Engineer: The target is a cyclic diguanosine monophosphate-binding protein from Cellvibrionaceae, possibly one domain of it.

Target sequence: MSGHERRRFTRIPFDLDTQLSQGGNQWRAELRDISLNGALVAGLDAAQLDSASPIQLAVTLSDQAVITMQTTLAHHSDSELGLACQSMDLNSMQHLRRMLELNLGDPSAAERELRELLTAE

Starting binder: MSEREKIKKRIDELWIELGIEVQRFREENGGQQTMKEIMKSSKAPKIKQLIRQLVSLYEQLRKLQ

In silico complex, binder last:
């Protein structure tokens, strides 16, 4: 836990339209967190998914700004699914960068995200 | 142009370059890897360099007041 990551919000503060899809099925989900590595979602039971197959995540920021990720299920609990991002196109990456910078009100969130990646080396 | 604006412009440029390099890495190495997997790869020195540069620039931006 870090004591000073909050400016307005420590994670995604609003209900962004979030959908998971797999093999022609679609589900609504509640976005709890999103990063370059993946996302944390709620409102869906892992039993509804084929855990061995890719899951497409789509988060709509506006009519013209959608983050799409190809993901796999990395972990789950009774209330949340952890999705590991296996790929994301250039437009989605720019939308995610913009959201991180604007949503937290300064560059600190983006800096922390990138620093976390460096610890994985 | 102010120091703050110079840093932001450089951050913009590096984010674009990072996206291109991640896409190229995936094309060359089998299609789908998480960023954490890419950071563990010995085949991704440019991506690591870009991320280090971005961290340095964000740190500089944070310290301007």
């Amino acid at each position: 836990m870090s004591g000073h990551e909050r400016r307005r919000f420590t994670r995604i503060p609003f209900d962004l339209d979030t959908q998971l899809s797999q093999g022609g099925n679609q589900w609504r989900a509640e976005l709890r967190d999103i990063s370059l590595n993946g996302a944390l979602v709620a409102g869906l039971d892992a039993a509804q998914l084929d855990s061995a197959s890719p899951i497409q995540l789509a988060v709509t920021l506006s009519d013209q700004a959608v983050i799409t990720m190809q993901t796999t299920l990395a972990h789950h609990s009774d209330s949340e699914l952890g999705l590991a991002c296996q790929s994301m196109d250039l437009n989605s990456m720019q939308h995610l960068r913009r959201m991180l910078e604007l949503n937290l009100g300064d560059p600190s969130a983006a800096e922390r995200e990138l620093r976390e990646l460096l610890t994985a080396e | 142009m102010s120091e703050r604006e110079k840093i932001k412009k450089r951050i913009d440029e590096l984010w674009i370059e990072l996206g291109i390099e991640v896409q190229r890495f995936r094309e060359e190495n089998g299609g789908q890897q998480t960023m954490k997997e890419i950071m563990k790869s010995s085949k991704a020195p440019k991506i690591k360099q870009l991320i280090r540069q971005l961290v340095s620039l964000y740190e500089q931006l944070r310290k301007l007041q």

Analyst: All structures and binding effects here are computed predictions, not measurements.

Engineer: What does T34->M + M35->L + L61->Y do to the starting binder?

Analyst: It gives a large predicted loss. Binder loop residue M34 now rests against target A84, while L35 keeps its neighbors, target L36 and L117, and Y61 stays against target P107. Elsewhere, binder W15 loses target M93, and binder K8 approaches the similarly positive target R97. Those shifts may hurt, but hardly explain so large a drop.

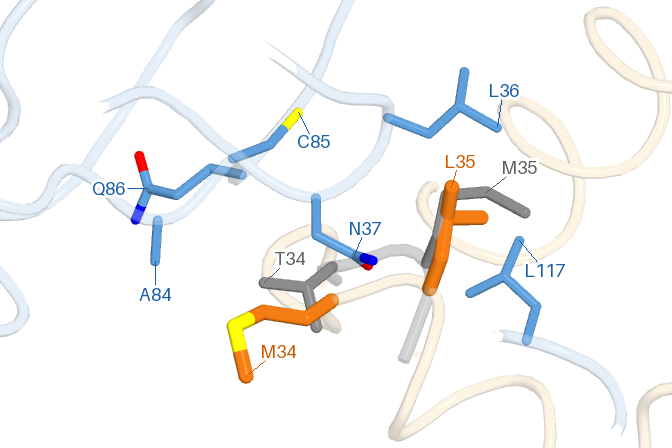
M35->L and T34->M near target L36, A84 and L117, with old side chains in gray, new ones in orange and target residues in blue. These views use one predicted model apiece and draw its polar contacts as dashes; a bond that most other predictions lack is treated as absent in the text.

Engineer: And I20->V + K36->D + L54->I?

Analyst: Predicted binding is improved, and this becomes the working design. In the binder's second helix, D36 keeps the backbone hydrogen bond to target N37 and adds another to that residue, plausibly because a short carboxylate suits its amide. V20 still skims target L90, I54 still meets target L114, and binder W15 gains a backbone hydrogen bond to target Q94. The three mutations share the credit.

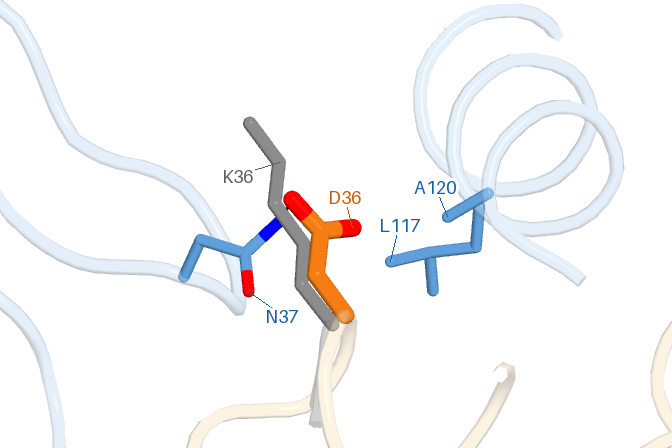
K36->D beside target N37, L117 and A120.

Engineer: What about I11->Y + K40->Y + I51->E?

Analyst: That is expected to be a much weaker binder, with no reliable placement on the target. Binder I11 and K40 are peripheral, but I51, in the third helix, lies against target L114 and L118. Putting a charge among those leucines is probably costly, though the tyrosines may contribute.

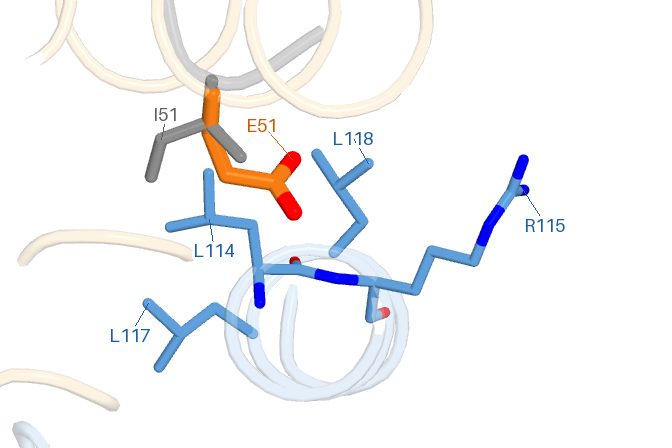
I51->E near target L114, L117 and L118, with the variant laid onto the earlier design's pose.

Engineer: How does D36->K + I54->M compare with the working design?

Analyst: Predicted binding is reduced. Restoring lysine removes the extra hydrogen bond to target N37, and binder W15 loses its bond to target Q94. M54 keeps target L114, and binder V55 picks up target L118. This fits aspartate being useful, although the methionine prevents a clean test.

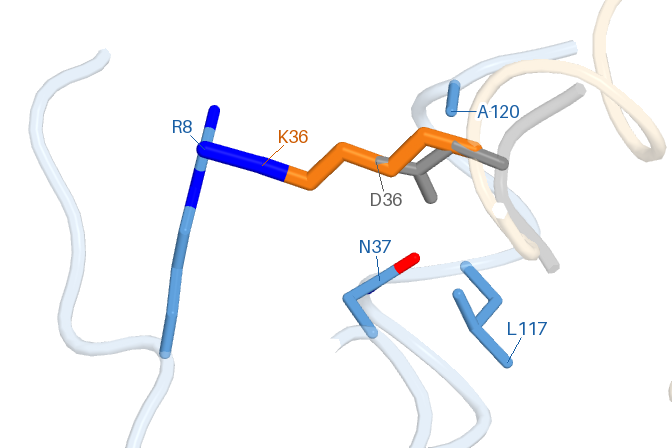
D36->K with target R8, N37, L117 and A120.

Engineer: Suppose we make Q23->N + I51->A.

Analyst: The pair is predicted to destabilize the complex. Binder A51 still touches target L118 but no longer reaches L114, suggesting that alanine underfills this hydrophobic patch. N23, in the first helix, adds only glancing contact with target M88 and L90. The salt bridge from binder R52 to target E121 also goes.

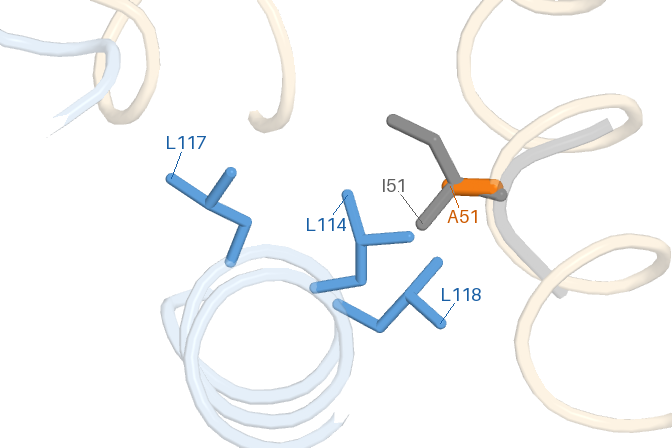
I51->A facing target L114, L117 and L118.

Engineer: What happens with I11->Q + V55->F + R62->N?

Analyst: The result is a predicted loss. Binder F55 extends valine's contacts with target L114 and R115 to E111 and L118, yet N62 trades a salt bridge with target E111 for a hydrogen bond, and binder E59 loses its bridge to target R115. Q11 stays peripheral. The ring's wider reach may not repay the disturbance around it.

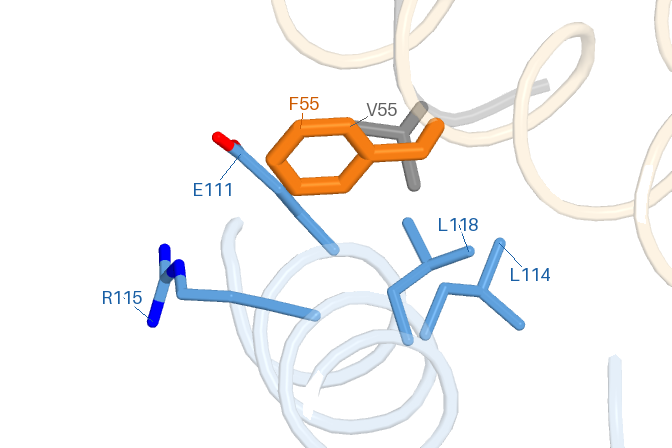
V55->F among target E111, L114, R115 and L118.

Engineer: And W15->M + E37->L?

Analyst: Predicted binding is sharply reduced, and the complex has no dependable arrangement. In the working design, binder W15 spreads from the first helix across target M93, R97 and L114, while binder E37 only grazes target Q86. Losing the broad ring could matter, but so could replacing a charge with leucine.

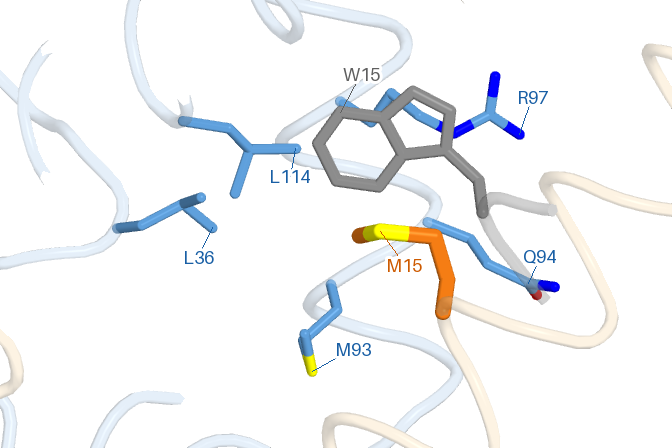
W15->M near target M93, Q94, R97 and L114.

Engineer: How does T34->Y + I51->P fare?

Analyst: It brings a large predicted loss, leaving the binder's position uncertain. Proline lacks a backbone amide hydrogen, so it could distort the third helix where I51 meets target L114 and L118. Tyrosine might also crowd the loop, where T34 sits lightly beside target N37 and the A84 to Q86 strand.

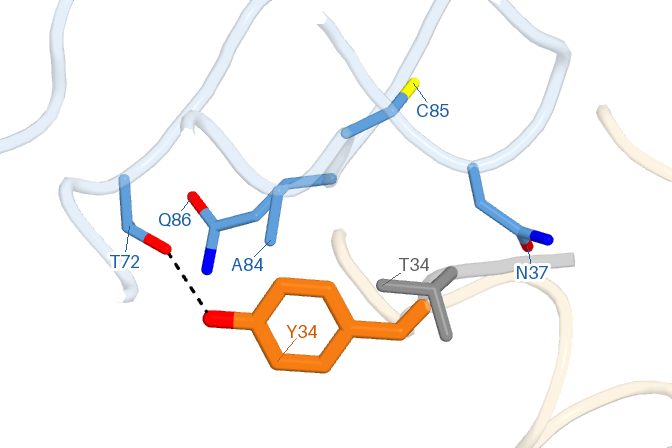
T34->Y beside target N37, A84, C85 and Q86.

Engineer: What about I11->A + R26->L + Y58->H?

Analyst: This variant is expected to be a weaker binder. Binder Y58 hydrogen-bonds to target E101 and lies across P107, A110 and E111; the shorter histidine retains only E111. L26 still touches target S87 but cannot supply arginine's hydrogen bond to the target Q86 backbone. Either loss could matter, probably more than trimming the peripheral I11.

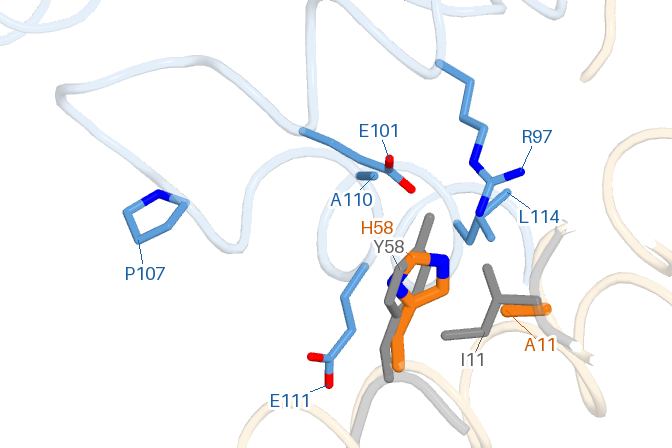
Y58->H and I11->A with target R97, E101, P107, A110 and E111.

Engineer: And L18->Y + D36->E?

Analyst: They are predicted to destabilize the complex greatly, and no trustworthy binding mode emerges. Binder L18 touches target M93, a nonpolar setting that may not tolerate tyrosine's hydroxyl. Glutamate keeps D36's charge but might overshoot target N37. The two effects cannot be separated.

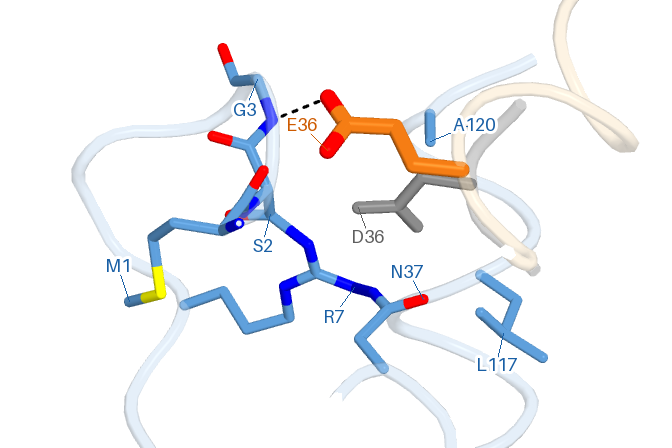
D36->E with target R7, N37, L117 and A120.

Engineer: What does R4->E + L18->F + P45->T give?

Analyst: A predicted gain, making this the working design. Binder F18 reaches target L36 and L114 as well as M93, so a ring without a hydroxyl seems to suit this hydrophobic hollow. Binder W15 gives up target M93, while binder M39 and I51 gain target A120 and L117, respectively. Positions 4 and 45 make no lasting target contact before or after, though they could act through charge or helix shape.

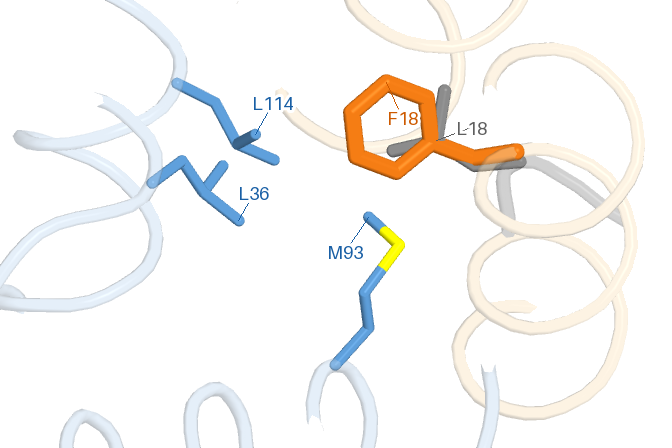
L18->F among target L36, M93 and L114.

Engineer: On that background, what about D12->S + Q23->N + I51->A?

Analyst: Predicted binding is reduced. Binder S12 makes a hydrogen bond to target R97 where aspartate made a salt bridge. A51 loses target L114 and L117, N23 loosens from target L90, and the backbone link between binder Q33 and target Q86 disappears. An underfilled leucine patch is again plausible, but I51->A has come with Q23->N both times.

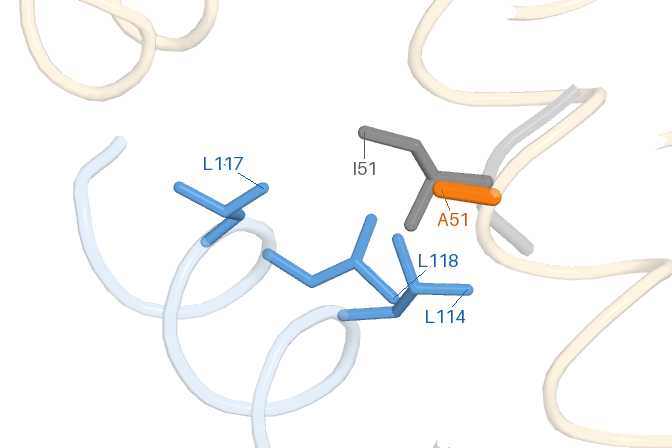
I51->A opposite target L114, L117 and L118.

Engineer: And I11->W + K40->Y + E59->Q?

Analyst: The predicted loss is large, with no credible docked structure. Binder I11 only brushes target R97 and E101, K40 skirts target A120, and E59 pairs with target R115. Those contacts do not explain the collapse. As in an earlier variant, aromatics occupy both 11 and 40, so bulk at these edges may be unwelcome.

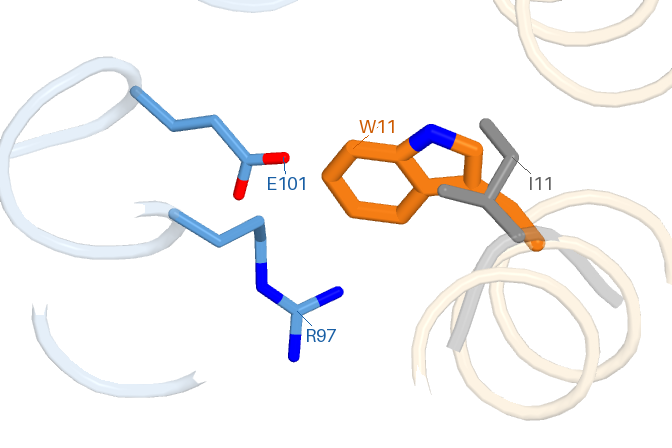
I11->W near target R97 and E101.

Engineer: How about W15->D + Q32->L?

Analyst: Expect a weaker binder. Binder D15 forms a salt bridge with target R97, but loses tryptophan's contact with target L114 and its backbone bond to target Q94. L32 stays against target Q86. The charge pair probably cannot replace the ring's coverage. Still, this complex keeps a defined arrangement, so losing tryptophan need not by itself explain the collapse with W15->M + E37->L.

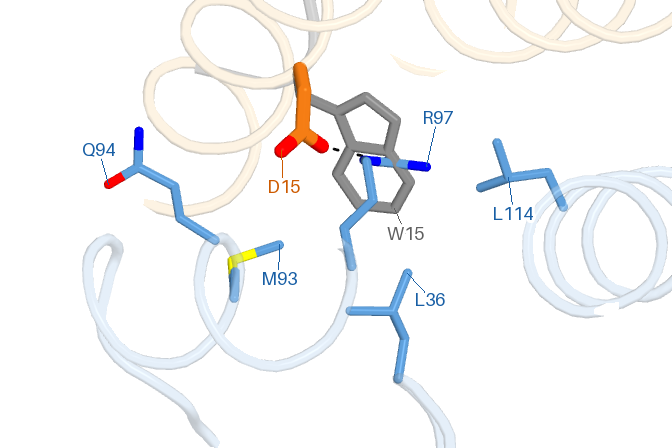
W15->D near target M93, Q94, R97 and L114.

Engineer: What happens with Q23->V + E59->Q?

Analyst: This pair is predicted to stabilize the complex and becomes the working design. Binder Q59 exchanges the salt bridge with target R115 for a hydrogen bond to target E111, and binder R62 no longer sits near the like-charged R115. A neutral amide may suit a spot flanked by opposite charges, although it did not rescue the variant with aromatics at 11 and 40. V23 only skims target M88 and L90, while binder V22 gains target M93, so either mutation could be responsible.

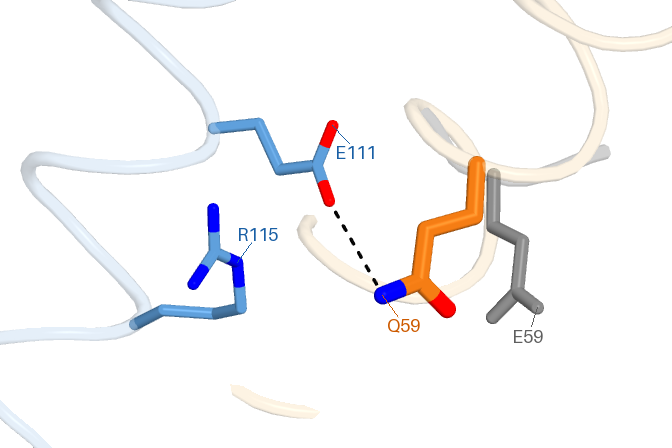
E59->Q beside target E111 and R115.

Engineer: And R26->W + K48->R + V55->N?

Analyst: Predicted binding is reduced. Binder W26 keeps the hydrogen bond to the target Q86 backbone and touches more of that region, but binder Q32 and Q33 lose their hold on Q86. R48 leaves target E121, and polar N55 only grazes target L114 and R115, where valine sat snugly. The ring may displace the loop while the third helix loosens.

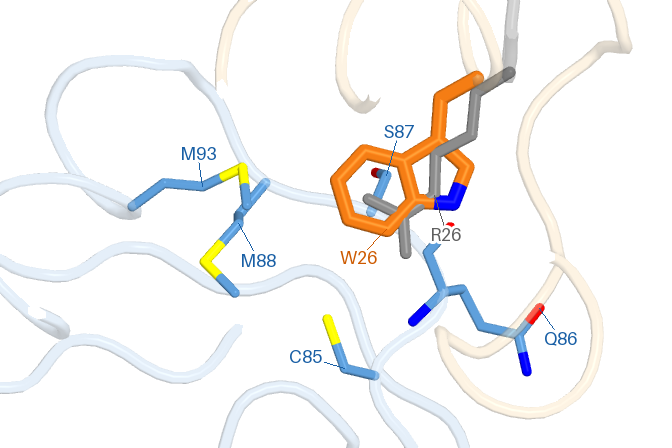
R26->W along target Q86, S87 and M88.

Engineer: Which design comes out best overall?

Analyst: The working design, carrying R4->E + L18->F + I20->V + Q23->V + K36->D + P45->T + L54->I + E59->Q. It is expected to be a much stronger binder than the start, and its modelled interface is confident.

Final binder: MSEEEKIKKRIDELWIEFGVEVVRFREENGGQQTMDEIMKSSKATKIKQLIRQIVSLYQQLRKLQ

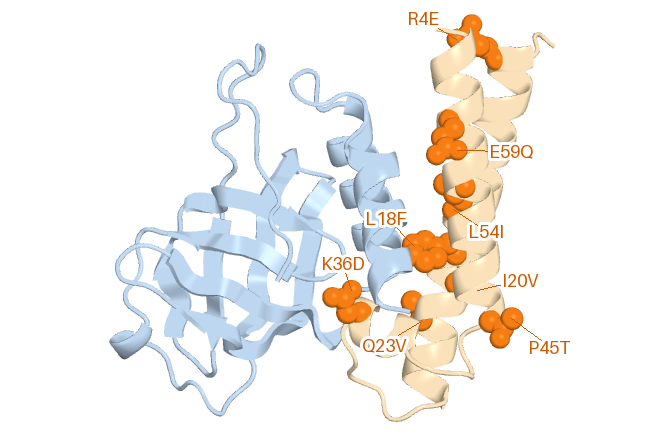
The whole final complex, with the target pale blue, the binder pale orange and side chains that differ from the start as orange spheres.

Engineer: So what does this target want from a binder?

Analyst: The predictions favor hydrophobic coverage of target L36, M93, L114, L117 and L118. Binder W15 and F18 supply broad rings, while V22, M35, M39, I51, I54 and V55 supply aliphatic or methionine side chains.

Around that core, they favor polar partners with the right reach. Binder D12 pairs with target R97, and binder R52 with target E121. Binder D36 hydrogen-bonds to target N37, binder Y58 to target E101, and neutral binder Q59 to target E111. Binder R26 and the backbone of binder Q33 hold the backbone of target Q86.

The predictions discourage charge, proline or alanine at binder position 51, replacing W15 or Y58 with something smaller, phenylalanine or asparagine at 55, tyrosine at 18, longer side chains at 36, and added bulk at 34 or at 11 and 40 together. Since every variant combines mutations, these preferences remain inferences.